Replacing residues in an antibody against a UPF0033 protein

The target is a UPF0033 domain-containing protein from Clostridia bacterium.

Target sequence: MREIDVCGMSCPEPVIRTQQELKNITPGEKLRVLVDSDTARENITRLVTSKNLKMEVTKKEDYYALEIEA

Starting antibody Fv: VH: EVKLVESEGGLVQPGSSMKFSCTASGFTISRKFMAWVRQVPGKGLEWVANIVGPRGYIDYLDSLKSRFIISRDNAKNILYLQMSSLKSEDTATYYCARFNRMTGKIYWGQGTTLTVSS VL: DIVMTQSQKFMSTSVGDRVSVTCKASQNVLNDLAWYQQKPGQSPKALIYSASNRQSGVPDRFTGSGSGTDFTLTINNVQSEDLAYFCQQSYSLIATFGGGTKLEIK

Predicted starting complex, target first:
Amino acid sequence: MREIDVCGMSCPEPVIRTQQELKNITPGEKLRVLVDSDTARENITRLVTSKNLKMEVTKKEDYYALEIEA
Amino acid sequence: EVKLVESEGGLVQPGSSMKFSCTASGFTISRKFMAWVRQVPGKGLEWVANIVGPRGYIDYLDSLKSRFIISRDNAKNILYLQMSSLKSEDTATYYCARFNRMTGKIYWGQGTTLTVSS
Amino acid sequence: DIVMTQSQKFMSTSVGDRVSVTCKASQNVLNDLAWYQQKPGQSPKALIYSASNRQSGVPDRFTGSGSGTDFTLTINNVQSEDLAYFCQQSYSLIATFGGGTKLEIK
């Protein structure tokens, strides 16, 4: 499973990095994205929804883990 | 229990350098949003610098980036602030902090006082 | 850096009053705004996050409102220990604070 950590990044970098990684992922692969803000989570959710991809959100102590399936 | 303990402060002359350390316990700093925040006596709080996550992304308040360096030793669980070319306006209480950006919660150290005076 | 402005540095009030503390951001910070309380000799305590959500254990006499650039903390039933309040944006990496508003309790 690929993982990218975009915690501590300013908008729009979390979305840009996520979009770039999604282009490199094959169908059936999962991408985990770690984000540390509600804004980044919401923007990535909008990106994922626009591509009709599935996403699970897990809330950790200091970040969200977003698991996206291509 | 989250605990942050800053090194001893001091009185220094303008133009001097100083380094603060912050020993963290109860958590591992390498995966956290760590910061230095200062408070001038009788005034507000000022975010100084941060170092974030395993990749160690660093940012500074623009006015301080030429003189202040944040760093960490993940093996020792210590956060640092190196300050150079100190000015009287750098006189403040400096706090080591862990910031939860999702919820806005800050875990504060006890604070350490720097006085820059001739 | 995003500048957070609390135009009122001091506010005179009395126990039991209702006061509103304002905070203005130099650019749109969406709802990424927090409020902190600080008592003398203590580190700041988080009250409100995401503009309007109370932290656990914070009384409902504290209410956050606003979005974008203009934010308000409303304090009902001011108490003698209600002293200083700071806003903070977390939209950018440098999570800057407002200058603070100190209540002078009569």

All structures, and all verdicts on binding, are computed rather than measured. Numbering is sequential along each chain, with H: marking heavy-chain residues, L: light-chain residues, and no prefix the target's.

Mutant 1. H:K32 forms salt bridges with E61 and D62. Does K to R at position H:32 damage binding?

Result: It does; predicted binding suffers. No reliable pose emerges to explain why keeping the positive charge is not enough.

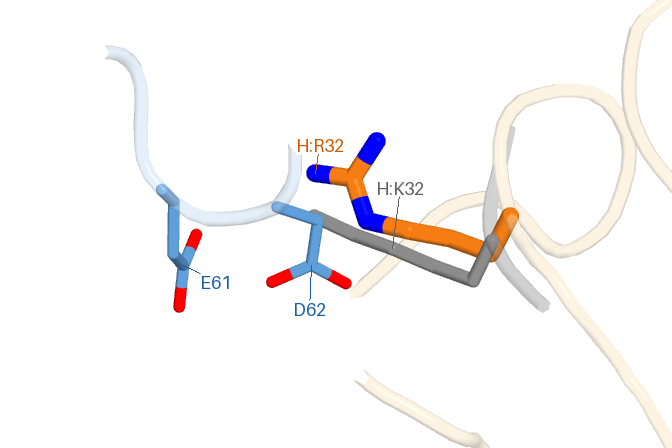
K to R at position H:32 beside E61 and D62, with the old side chain gray, the new one orange and target residues blue. In every panel, a dashed line is a polar contact in that particular model; some don't hold up in repeat predictions, and the text doesn't count them.

Mutant 2. H:R101 pairs with D36 and hydrogen-bonds to the M9 backbone, while L:Y91 rests against C11. With R to Y at position H:101 and Y to R at position L:91, does binding go down?

Result: Yes, predicted binding drops sharply, and the pose is uncertain. Losing the charge that faces D36 is a plausible cause, but either replacement could be responsible.

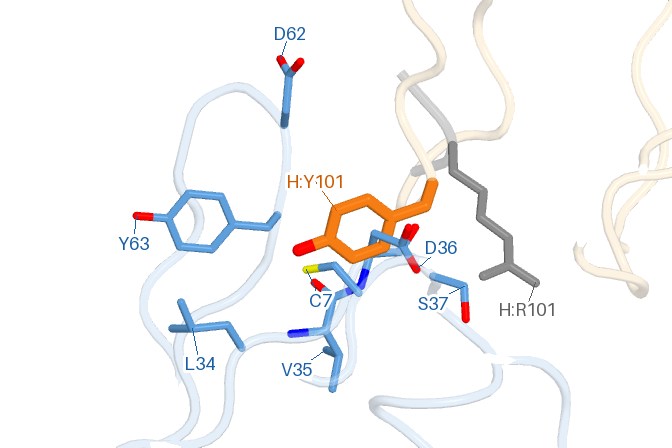
R to Y at position H:101, overlaid on the earlier pose near V35, D36 and S37.

Mutant 3. H:P54 grazes D5, and L:L93 lies against G8 and M9. Do P to L at position H:54 and L to P at position L:93 improve or worsen binding?

Result: They improve predicted binding, making this the incumbent, the best design so far. H:L54 gains a backbone hydrogen bond to D5, perhaps because leucine has the amide hydrogen that proline lacks. L:P93 additionally reaches S10, and H:R31 pairs with E3, although H:K32 loses its salt bridges and L:Y91 eases off C11. Neither replacement can take sole credit.

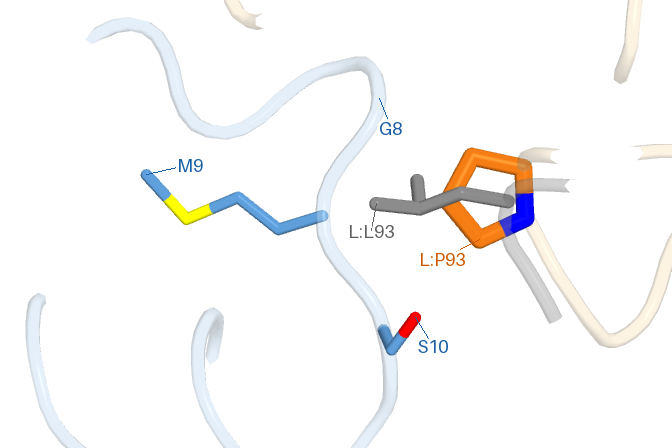
L to P at position L:93, with G8, M9 and S10.

Mutant 4. H:R101 holds D36 and M9, while H:M102 nestles among D36, K59, D62, Y63 and Y64. If the incumbent acquires R to Y at position H:101 and M to I at position H:102, which way does binding move?

Result: Steeply downward, the prediction says, with no dependable pose. Tyrosine at H:101 now features in two large losses, which makes it the suspect.

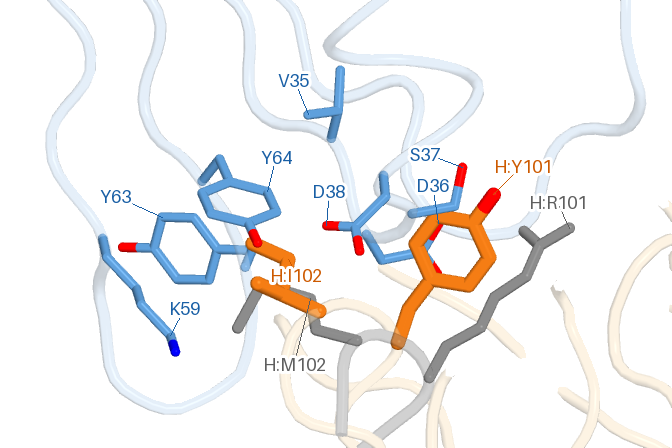
R to Y at position H:101 and M to I at position H:102, overlaid on the earlier pose near D36, Y63 and Y64.

Mutant 5. H:K32 now simply leans on D62, and L:D32 hydrogen-bonds to T39. Do K to R at position H:32 and D to N at position L:32 damage binding?

Result: They don't; predicted binding is stable, and the incumbent stays. Arginine bridges to E61 and D62, and asparagine keeps the T39 bond. Given mutant 1, the effect of this arginine seems to depend on its surroundings.

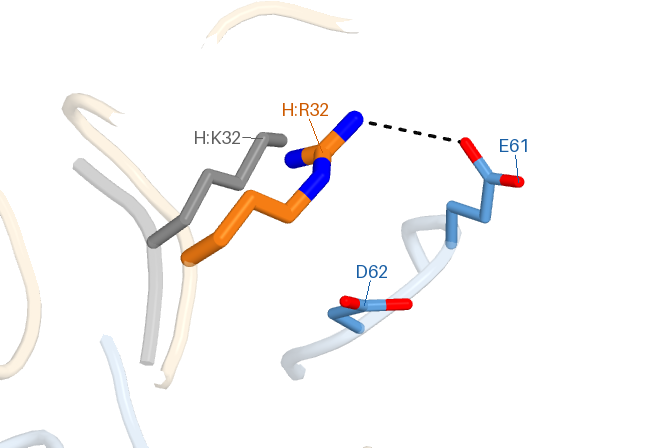
K to R at position H:32, with E61 and D62.

Mutant 6. H:V52 sits against C7 and G8. With V to I at position H:52, does binding go down?

Result: Yes, modelled binding falls a long way. Isoleucine keeps G8 but loses C7, and the bond from H:L54 to D5 disappears. Despite new contacts elsewhere, the extra methyl group may disturb a snug fit.

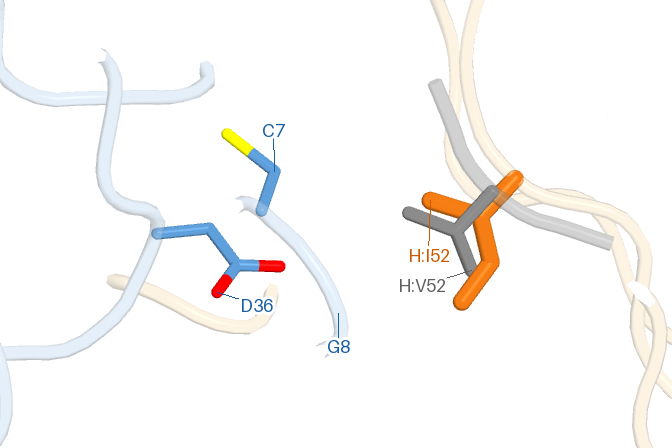
V to I at position H:52, with C7, G8 and D36.

Mutant 7. H:R98 forms salt bridges with E61 and D62, and L:S50 hydrogen-bonds to D38. Do R to D at position H:98 and S to N at position L:50 help or hurt?

Result: They hurt predicted binding. Asparagine preserves the D38 bond, but aspartate finds no lasting contact. Placing a negative charge opposite two acidic residues is the likelier problem.

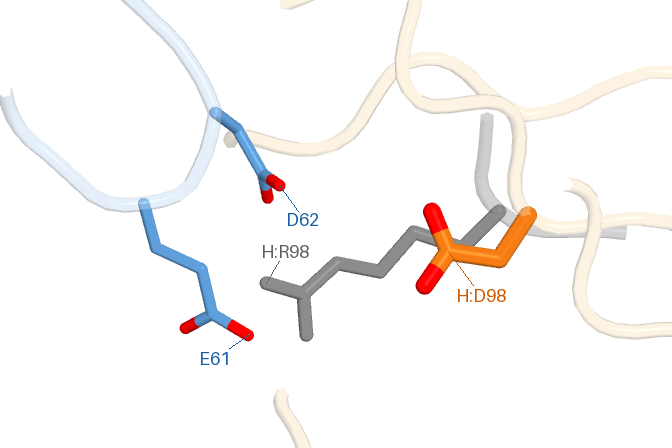
R to D at position H:98, with E61 and D62.

Mutant 8. H:N100 bonds to the E61 backbone and touches D62, H:R101 holds D36 and M9, H:Y107 skims E61, and L:Y91 skims C11. Where does binding move with N to Y at position H:100, R to N at position H:101, Y to F at position H:107 and Y to L at position L:91?

Result: Far downward, in the prediction. Without a trustworthy pose the blame cannot be divided, though removing H:R101 again accompanies a large loss.

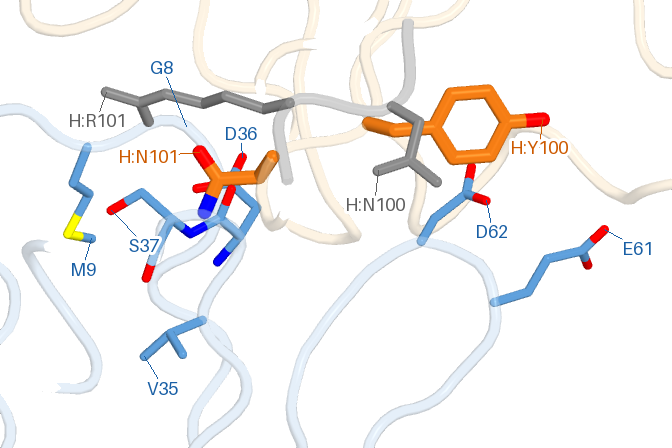
N to Y at position H:100 and R to N at position H:101, overlaid on the earlier pose near M9, D36, E61 and D62.

Mutant 9. H:M102 contacts D36, K59, D62, Y63 and Y64. Does M to I at position H:102 alone damage binding?

Result: It doesn't; predicted binding improves, and this becomes the incumbent. Isoleucine keeps D36, Y63 and Y64, and L:Y91 returns to C11. A compact, less flexible side chain may suit the two tyrosines better. This also points to the H:101 replacement as the trouble in mutant 4.

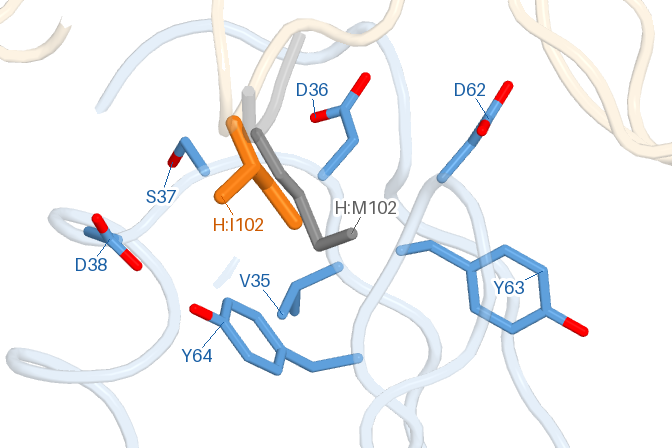
M to I at position H:102, with D36, Y63 and Y64.

Mutant 10. H:F99 only brushes D62, and H:T103 has no regular target partner. With F to A at position H:99 and T to S at position H:103, does binding go down?

Result: Yes, computed binding drops. Neither position gains a contact, while the hydrogen bonds from H:R101 to M9 and L:D32 to T39 vanish. One or both original residues may support the shape of the binding loops.

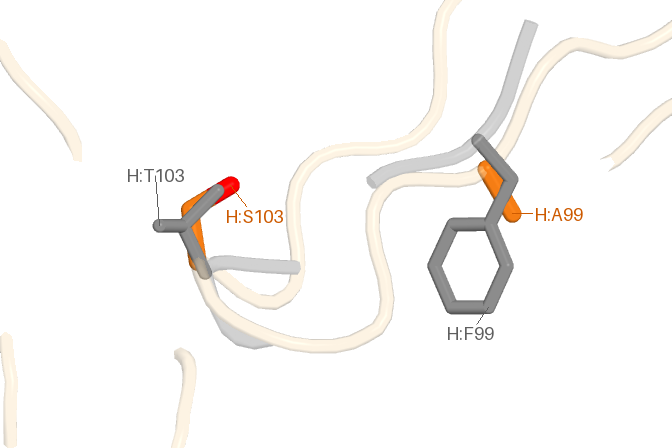
F to A at position H:99 and T to S at position H:103, with no target residue near enough to draw.

Mutant 11. H:V52 meets C7 and G8, and H:N100 engages E61 and D62. Do V to M at position H:52 and N to H at position H:100 improve or worsen binding?

Result: They greatly worsen predicted binding, leaving the pose unresolved. Crowding at H:52 would agree with mutant 6, but the histidine may contribute.

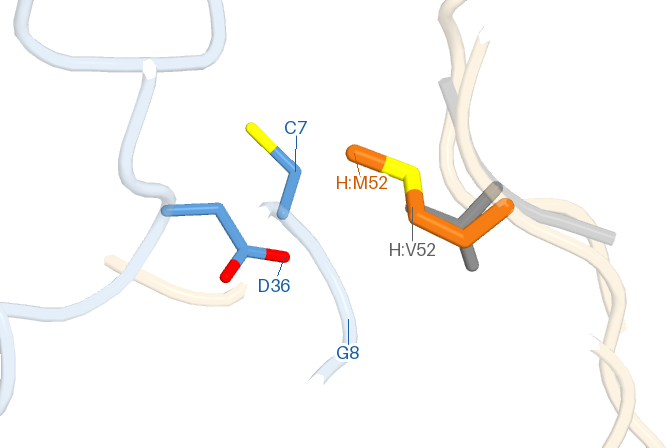
V to M at position H:52, with C7, G8 and D36.

Mutant 12. H:V52 touches C7 and G8, H:G53 grazes D5, L:S50 grazes D38, and L:P93 covers G8 through S10. Which way does binding move with V to T at position H:52, G to L at position H:53, S to N at position L:50 and P to M at position L:93?

Result: Probably nowhere; the prediction stays flat and the incumbent remains. H:T52, close to valine in size, hydrogen-bonds to D5. So does the backbone of H:L53, which also meets C7, L34 and Y63. L:M93 makes a backbone bond with G8, while L:N50 has no stable contact. Lost bonds to M9 and T39 may offset the gains.

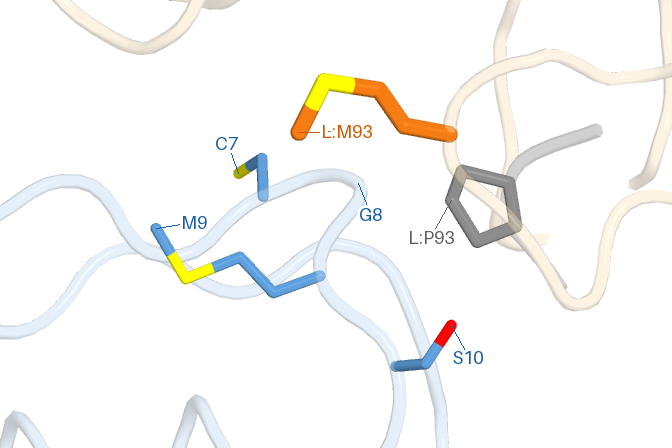
P to M at position L:93, with G8, M9 and S10.

Mutant 13. H:R55 brushes D5, H:F99 brushes D62, L:D32 bonds to T39, and L:Y91 rests on C11. Is binding damaged by R to G at position H:55, F to L at position H:99, D to I at position L:32 and Y to F at position L:91?

Result: It is; predicted binding suffers. The two heavy-chain positions remain marginal, but the T39 bond, the C11 contact and the bond from H:R101 to M9 are lost. These losses probably matter, though no single replacement is isolated.

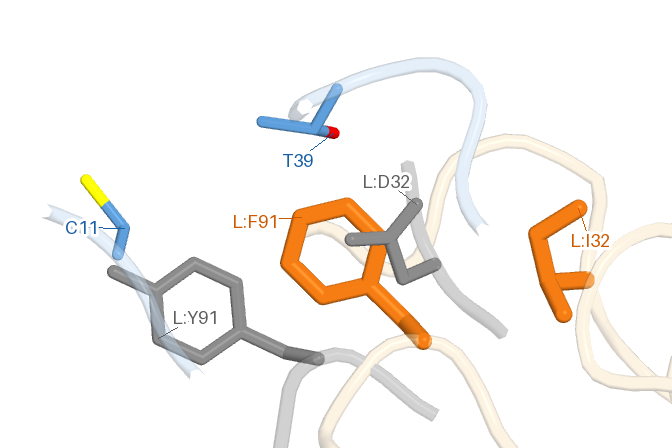
Y to F at position L:91 and D to I at position L:32, with C11 and T39.

Mutant 14. L:D32 hydrogen-bonds to T39. With only D to I at position L:32, does binding go down?

Result: Yes, it is predicted to drop. Isoleucine scarcely reaches T39, and light-chain contacts with C11 and M9 slip away. Since asparagine is tolerated in mutant 5, hydrogen bonding seems more important here than charge.

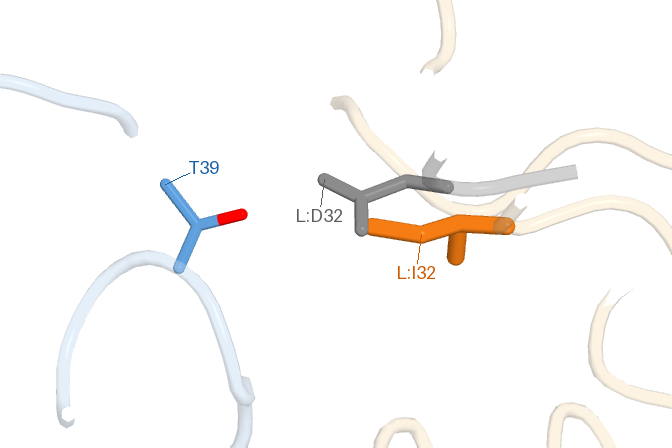
D to I at position L:32, with T39.

Mutant 15. L:S92 makes glancing contact with S10. Does S to N at position L:92 improve or worsen binding?

Result: Neither; the prediction looks neutral, and the incumbent stays. Asparagine touches S10 just as lightly, which probably explains the indifference.

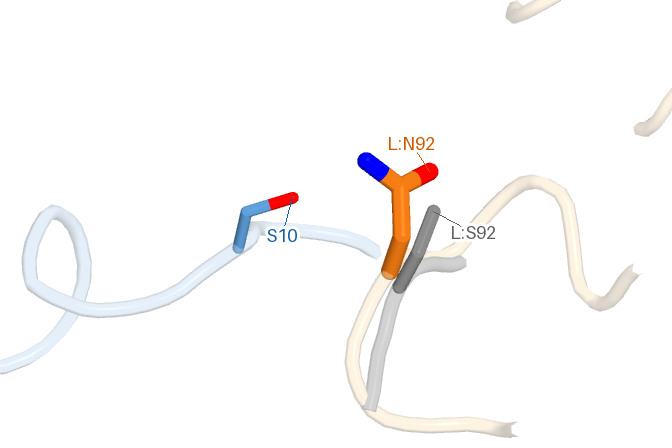
S to N at position L:92, with S10.

Mutant 16. H:S30 and H:G104 lack persistent target contacts, H:R55 grazes D5, and L:S92 grazes S10. Where does binding move with S to E at position H:30, R to G at position H:55, G to Q at position H:104 and S to N at position L:92?

Result: Upward, by prediction, and all four replacements join the incumbent. None of the new residues grips the target, but H:L54 now settles against D5 and H:Y57 bonds to the D5 backbone, while L:Y91 loses C11. Glycine may let that heavy-chain loop adjust, though it also appears in the losing mutant 13 and its own effect is unknown.

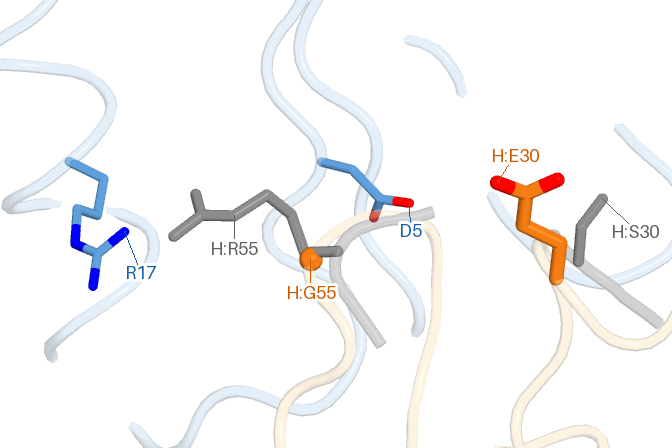
R to G at position H:55 and S to E at position H:30, with D5 and R17.

Mutant 17. L:S90 has no sustained contact with the target. Does S to F at position L:90 damage binding?

Result: It does; modelled binding weakens. Phenylalanine finds no target partner either, and the newly gained D5 contacts and the bond from H:R101 to M9 disappear. Its bulk may displace neighbouring loops.

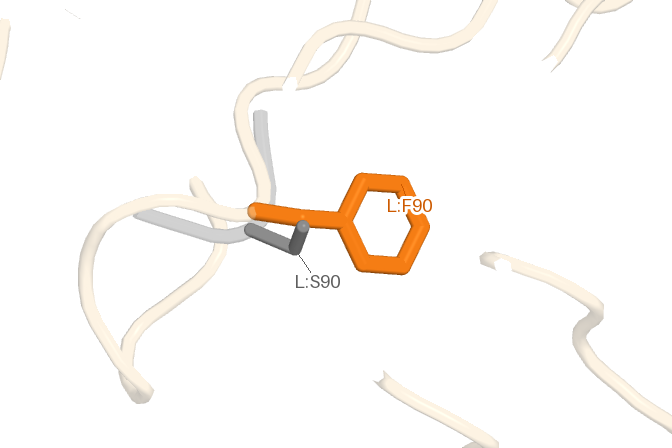
S to F at position L:90, with no target residue near enough to draw.

Mutant 18. H:Y57 contacts D5 and M9, H:R98 pairs with E61 and D62, H:R101 holds D36 and M9, and L:N92 skims S10. With Y to V at position H:57, R to I at position H:98, R to A at position H:101 and N to G at position L:92, does binding go down?

Result: Yes, predicted binding plunges, and no convincing pose remains. Removing both arginines from an acidic interface is a likely cause, although the other replacements may add to it.

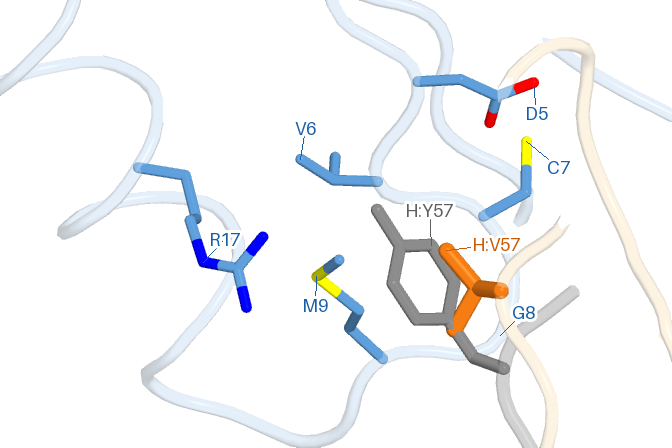
Y to V at position H:57, with D5, G8 and M9.

The best design overall is mutant 16, which also carries the replacements from mutants 3 and 9. It has a confidently modelled interface and is predicted to bind far better than the starting antibody.

Final sequence: VH: EVKLVESEGGLVQPGSSMKFSCTASGFTIERKFMAWVRQVPGKGLEWVANIVGLGGYIDYLDSLKSRFIISRDNAKNILYLQMSSLKSEDTATYYCARFNRITQKIYWGQGTTLTVSS VL: DIVMTQSQKFMSTSVGDRVSVTCKASQNVLNDLAWYQQKPGQSPKALIYSASNRQSGVPDRFTGSGSGTDFTLTINNVQSEDLAYFCQQSYNPIATFGGGTKLEIK

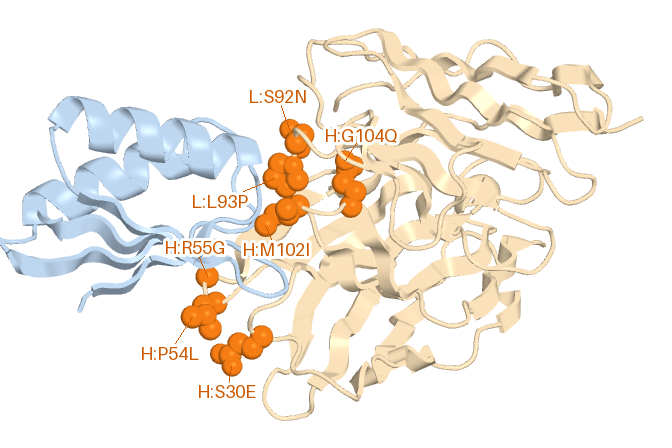
The final complex, with the target pale blue, the antibody pale orange and side chains that differ from the start as orange spheres.

Against this target, the predictions favor positive charges facing its acidic residues: H:R101 at D36, H:R98 at E61 and D62, and H:R31 at E3. They favor a compact hydrophobic residue at H:102 against Y63 and Y64, a valine-sized one at H:52 beside C7 and G8, and a hydrogen-bonding one at L:32 for T39. In the best design, H:L54 and H:Y57 also hold D5, the polar H:N100 bonds to E61 and D62, and L:P93 covers G8 through S10.

The predictions argue against replacing H:R101, reversing the charge at H:98, enlarging H:52 or making L:32 hydrophobic. Residues with little target contact deserve care too: a bulky ring at L:90 lowers predicted binding, as do both mutants that shrink H:F99 alongside other replacements.